# Nanobody substitutions at the surface of serine acetyltransferase

The target was a bacterial serine acetyltransferase.

Target sequence: MLRKLNSLIKWIFSNDFRCGISYLRKRNIKFPHPIGIVIGKNVELGNNCTIYQNVTIGAKTEKDAKLKLYPKIGNNVVIGANALIIGDIKIGNNSYIGAGSVVLKDVDEGSVVVGNPAKVLR

Starting nanobody, numbered sequentially along the chain: DVQLVESGGGLVQPGGSLRLSCAASGRTFSTYFYGWFRQAPGKAREFVVAILPNGVTADAVSLEGRFTISRDNAKNTVYLQINSLRPEDTAVYYCASGEQLAPGDDGSGIRADYWGQGTLVTVSS

Folding the sequences together gives this model.
Amino acid sequence: MLRKLNSLIKWIFSNDFRCGISYLRKRNIKFPHPIGIVIGKNVELGNNCTIYQNVTIGAKTEKDAKLKLYPKIGNNVVIGANALIIGDIKIGNNSYIGAGSVVLKDVDEGSVVVGNPAKVLR
Amino acid sequence: DVQLVESGGGLVQPGGSLRLSCAASGRTFSTYFYGWFRQAPGKAREFVVAILPNGVTADAVSLEGRFTISRDNAKNTVYLQINSLRPEDTAVYYCASGEQLAPGDDGSGIRADYWGQGTLVTVSS
Repeated sequence: MLRKLNSLIKWIFSNDFRCGISYLRKRNIKFPHPIGIVIGKNVELGNNCTIYQNVTIGAKTEKDAKLKLYPKIGNNVVIGANALIIGDIKIGNNSYIGAGSVVLKDVDEGSVVVGNPAKVLR
Repeated sequence: DVQLVESGGGLVQPGGSLRLSCAASGRTFSTYFYGWFRQAPGKAREFVVAILPNGVTADAVSLEGRFTISRDNAKNTVYLQINSLRPEDTAVYYCASGEQLAPGDDGSGIRADYWGQGTLVTVSS
């Protein structure tokens, strides 16, 4: 009980969850270090994703935000610390986004991407 | 914090198969990636294959899918199955791990935080 309340306090005061905390909890999103995270209002997330600290997921421009052109992220995706996921792009199920990656294009299901700009680890 | 010990290396004939093991001890976390790297004589260490905490795997394209990683969480052990062995696969094979997959110090390669001692695989007639 007390640990769960303390965790929720960290979510509220250390992050900008514009999509809503209820939305994230219903999808069982895990935040190993819930600090410095920004998730745009109309970002779509599947179930059981893990999102590390200082991650930004959002629309490319204010115009795109008004048109609800936000990232759509599948199930069981891991997003490493300091990653940027920007634009009307799809991140496939079971993908891994490496720490510090800048993701500006679609990521196929089951892919591992790293770098700025992000590229598939081959 | 994490200690990695490879085993299973040895002399094999071309076309053969070999399974390497990496026993992990110390503080092993379900959020770590595990991988295999290799270093041939006179060459730089190169990425072979990795398994990420969500189960996704990545392997070097140049190895044509001949290298498969798996993980047994109950035994804290990571395996490398090497099939269709070629003389060019002769190298010291290293198990490696880290908290998060990231590029190496110069923006190239892959950074790992923990490394095993290596096990030698020799492919010769």

All structures and binding outcomes described here were computed, and none was measured.

## The CDR2 and CDR3 contacts

The first step combined P53->G and V56->Y in CDR2 with L101->A in CDR3, and was predicted to diminish binding greatly. The binder's P53 and L101 had rested on target Y96, L101 also on V114, and V56 on G110 and V112. The variant had no reliable placement, so the loss could not be traced to any one substitution.

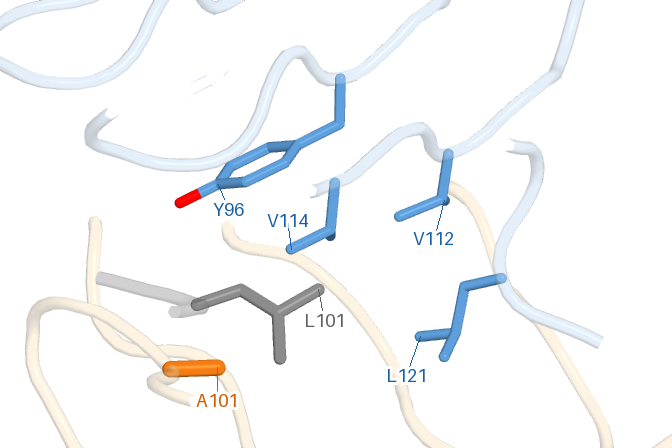
L101->A near target Y96, V114 and L121, overlaid on the earlier pose, with the old side chain gray, the new one orange and target residues blue. The close-ups each come from a single predicted structure, whose polar contacts are dashed; the description keeps to bonds found in a majority of the models.

Next, N54->Q and V56->I in CDR2 came out behind the starting design in the prediction. The binder's N54 had hydrogen-bonded to target N76 and the S95 backbone, whereas glutamine only grazed V78. Isoleucine likewise only brushed target N94 and V112. Although chemically conservative, each substitution added a carbon, which this part of the loop may not have accommodated.

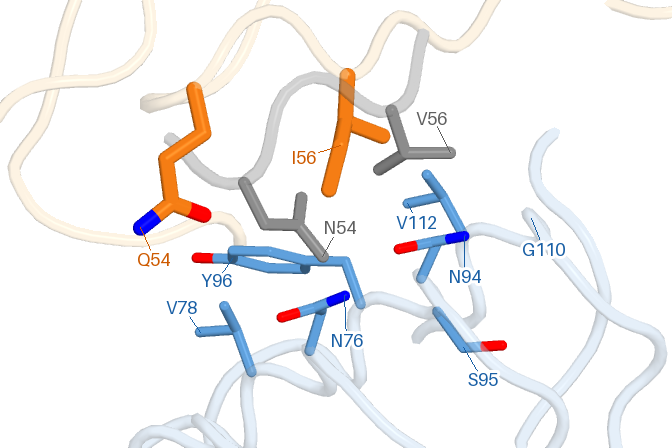
N54->Q and V56->I near target N76, V78, S95 and V112.

P103->E in CDR3 was predicted to boost binding. Proline had touched target V114; glutamate kept that contact, added G115 and formed a salt bridge with K119. An acidic side chain plausibly suited the nearby lysine, and this variant became the best design so far.

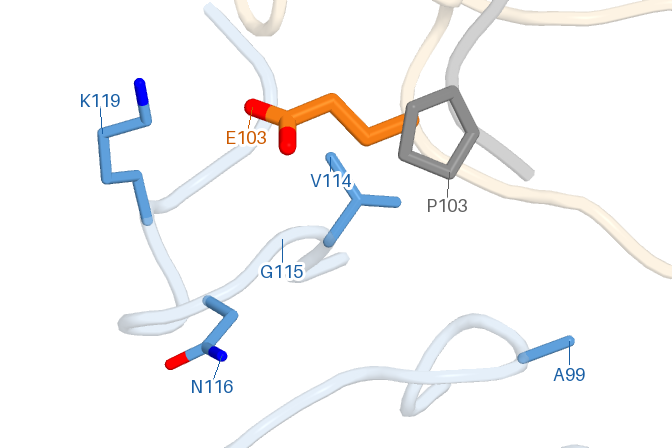
P103->E beside target V114, G115 and K119.

With E99->R, L101->V and G107->R, all in CDR3, the nanobody was far less likely to bind, by the model. The binder's E99 had only grazed target H33 and G107 had no stable partner, but L101 had both packed on and hydrogen-bonded to target Y96. No dependable pose emerged. Shortening the leucine or adding positive charge could have been responsible.

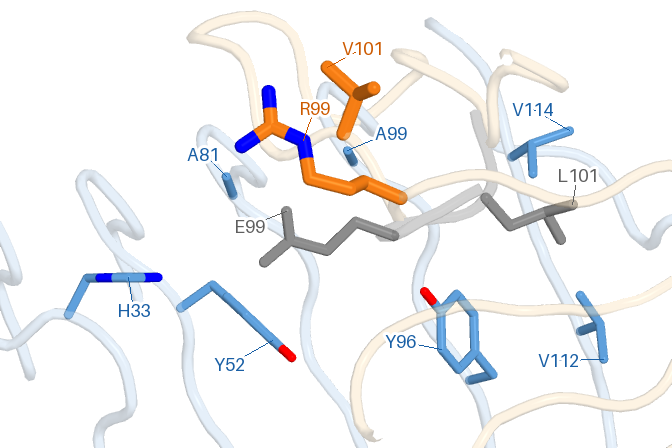
L101->V and E99->R overlaid on the earlier pose, near target H33, Y96 and V114.

## The surface around target Y96 and V112

L52->F in CDR2 and G109->K in CDR3 were together predicted to stabilize the complex, and both were carried forward. Phenylalanine retained leucine's contacts with target Y96 and V112, offering them a broader hydrophobic face. Lysine, replacing a glycine with no lasting contact, lay against target L121 and hydrogen-bonded to the R122 backbone. This step alone could not divide the credit.

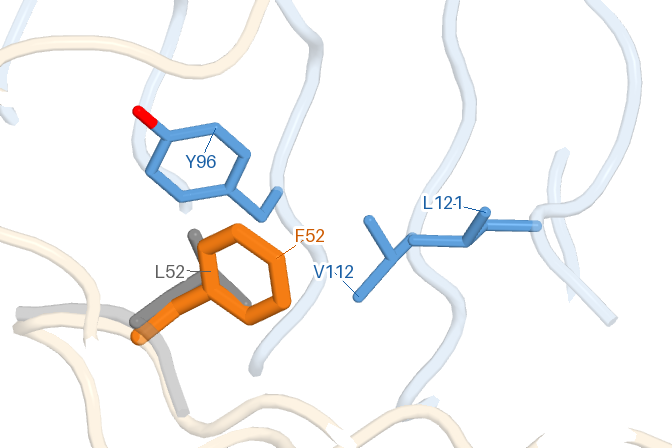
L52->F among target Y96, V112 and L121.

V56->L in CDR2 came out far behind the best design so far in the prediction. Leucine kept valine's contacts with target G110 and V112 and added S95. However, the binder's P53, A58 and L101 lost their packing on target Y96, L121 and G98, respectively. The longer side chain may have displaced the binder enough to loosen contacts elsewhere.

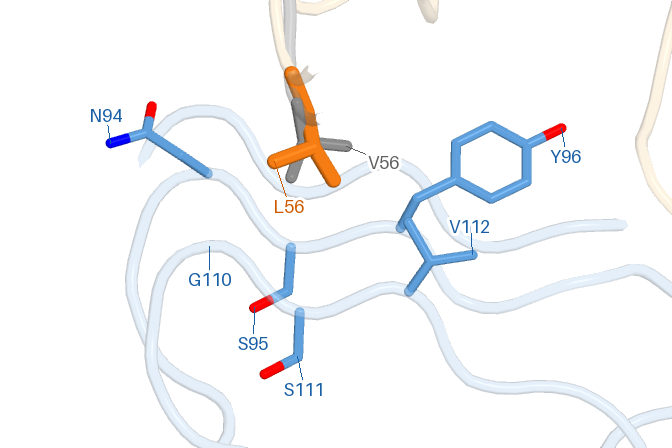
V56->L beside target S95, G110 and V112.

The CDR2 pair F52->H and D59->N was predicted to be very harmful. Histidine left target V112 for V78 and Y52, hydrogen-bonding to the latter while still touching Y96. N59 formed a backbone hydrogen bond with target G110, where aspartate had only skimmed L121 and R122. The binder shifted, and its N54 lost the hydrogen bonds to target N76. The new polar contacts apparently did not compensate for the arrangement they replaced.

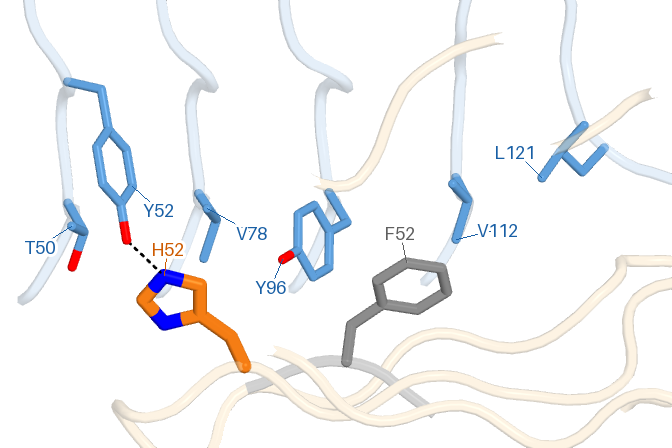
F52->H near target Y52, V78, Y96 and V112.

Removing the side chain with V56->G was predicted to diminish binding. Glycine gave up the packing on target G110 and V112 and merely brushed N94, although the binder's N54 gained a hydrogen bond to that residue's backbone. Taken with the leucine result, this suggested a site that needed filling, but only by something compact.

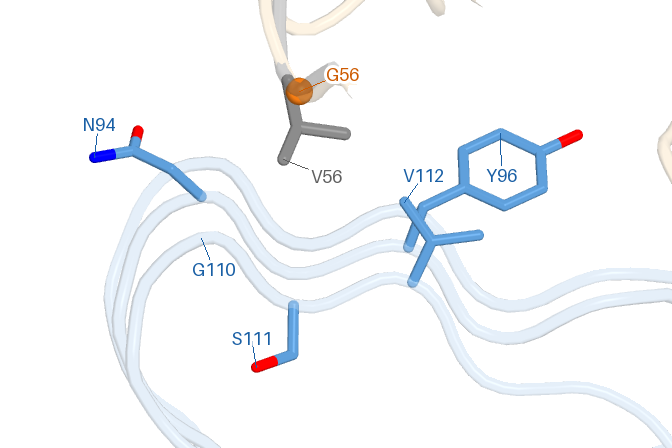
V56->G near target N94, G110 and V112.

## The CDR2 tip and its neighbours

N54->R in CDR2 was predicted to destabilize the complex severely. Asparagine's hydrogen bonds to target N76 and S95 disappeared, and arginine instead lay across N76 and bonded to T50 and the N48 backbone. The binder's V56 also lost target G110. Arginine was probably too long to reproduce the close fit of the short amide.

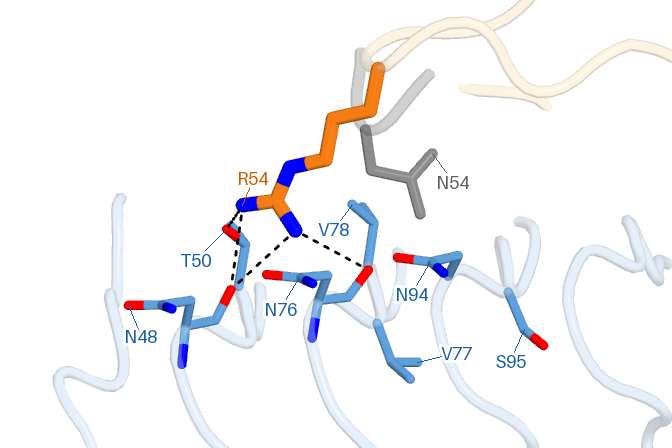
N54->R among target N48, T50, N76 and S95.

N54->Y in CDR2, paired with E103->S in CDR3, also fell far behind in the prediction. Tyrosine packed on target N76 and V78 but, like arginine, moved its hydrogen bonds to N48 and T50. Serine only grazed target V114 and G115, whereas glutamate had packed on G115. Either could have contributed, though the pattern again pointed to the value of asparagine's original bonds.

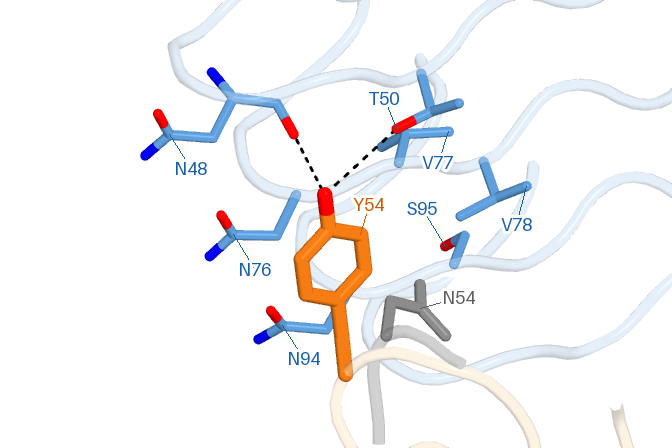
N54->Y among target N48, T50, N76 and V78.

The adjacent CDR2 substitutions F52->I and P53->M made binding much less likely, by the model. Isoleucine kept target Y96 but lost V112, and methionine lay on V78 where proline had lain on Y96. New CDR3 contacts did not make up the difference. Both rings may have mattered, phenylalanine for its reach and proline for restraining the loop.

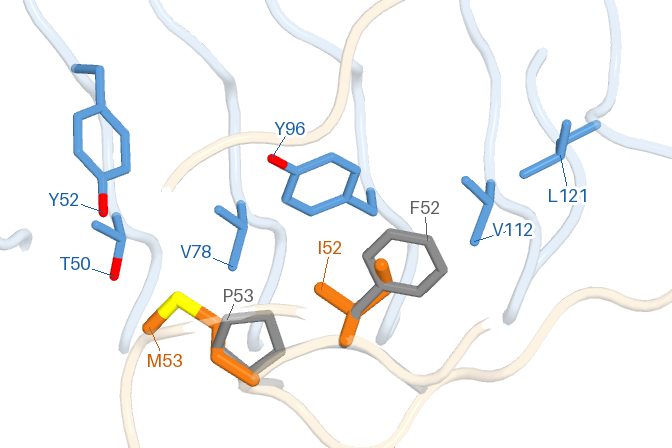
F52->I and P53->M near target V78, Y96 and V112.

A large predicted loss of binding followed V56->M in CDR2 with A102->V in CDR3. Valine 56 had fitted against target G110 and V112, while the binder's A102 had only skimmed A99 and V114. The variant could not be placed with confidence. Crowding at position 56 would agree with the leucine result, but the substitutions were not separated.

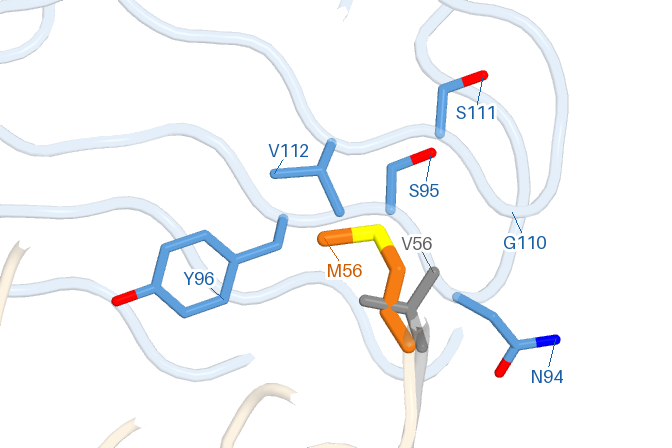
V56->M overlaid on the earlier pose, near target G110 and V112.

## The surface around target A99 and L121

A102->L, S108->G and K109->G in CDR3 came out ahead in the prediction, giving a new best design so far. Leucine packed on target A99, which alanine had only brushed. G108 grazed target L121, where serine had no stable contact, and G109 grazed V114, giving up lysine's contacts with L121 and R122. The binder's F52 now reached target L121, and Q100 reached A99. Added hydrophobic contact and a more flexible loop were both plausible contributors, but neither was isolated.

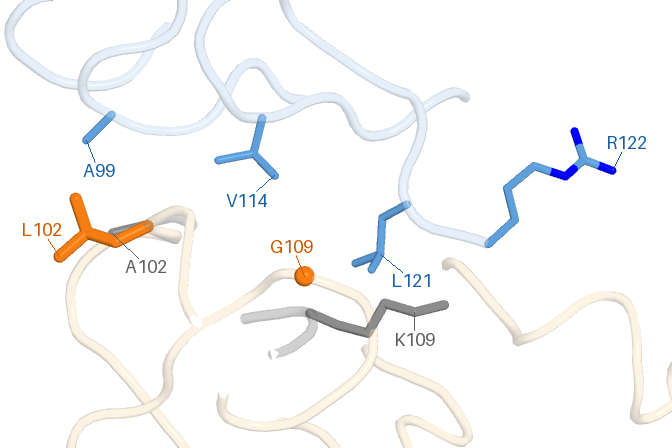
K109->G and A102->L near target A99, V114, L121 and R122.

G109->F in CDR3 was predicted to be strongly harmful. Phenylalanine packed on target K119 and L121, whereas glycine had hardly touched the target. The contacts did not explain the loss.

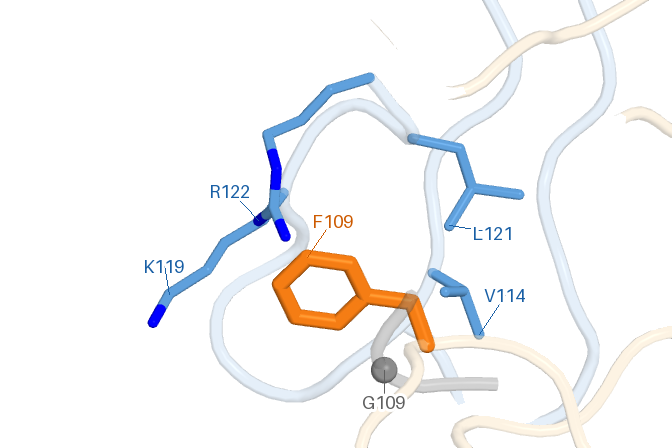
G109->F beside target K119 and L121.

The reversion F52->L in CDR2 was predicted to destabilize the complex. Leucine still touched target Y96 and V112 but no longer L121, and the binder's L101 lost its hydrogen bond to Y96 and its packing on G98. Made alone, this substitution supported a contribution from phenylalanine itself, perhaps in seating both loops.

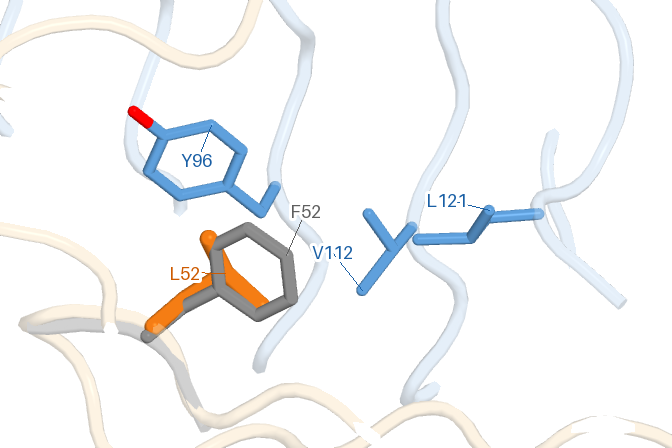
F52->L among target Y96, V112 and L121.

## The complex as a whole

The best design overall carried L52->F, A102->L, P103->E and S108->G, with position 109 restored to glycine. It came out far ahead of the start in the prediction, with a confidently modelled interface.

Final sequence: DVQLVESGGGLVQPGGSLRLSCAASGRTFSTYFYGWFRQAPGKAREFVVAIFPNGVTADAVSLEGRFTISRDNAKNTVYLQINSLRPEDTAVYYCASGEQLLEGDDGGGIRADYWGQGTLVTVSS

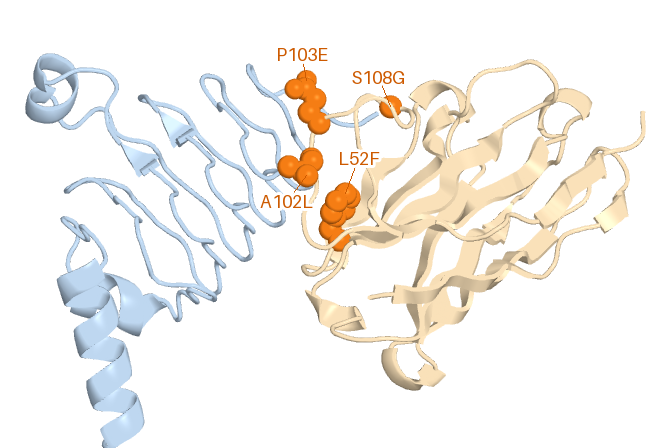
The final complex, with the target pale blue, the binder pale orange and side chains differing from the start as orange spheres.

The predictions favored hydrophobic coverage of target Y96, V112, V114 and L121. In the binder, F52 spanned much of this surface, supported by F47, P53, A58, L101 and I110. Position 56 was best served by a compact valine, and position 54 by asparagine bonded to target N76 and S95.

In CDR3, the favored arrangement had Q100 and L101 hydrogen-bonded to the backbones of target A81 and A99, respectively, and L102 packed on A99, although leucine 102 was never tested alone. Glutamate was preferred over proline at 103, but its salt bridge to target K119 was not evident in the final model.

The predictions argued against longer residues at binder position 54, enlarging or removing the side chain at 56, replacing phenylalanine at 52 with leucine, and placing phenylalanine at 109. New contacts were often no advantage when established ones were lost in making them.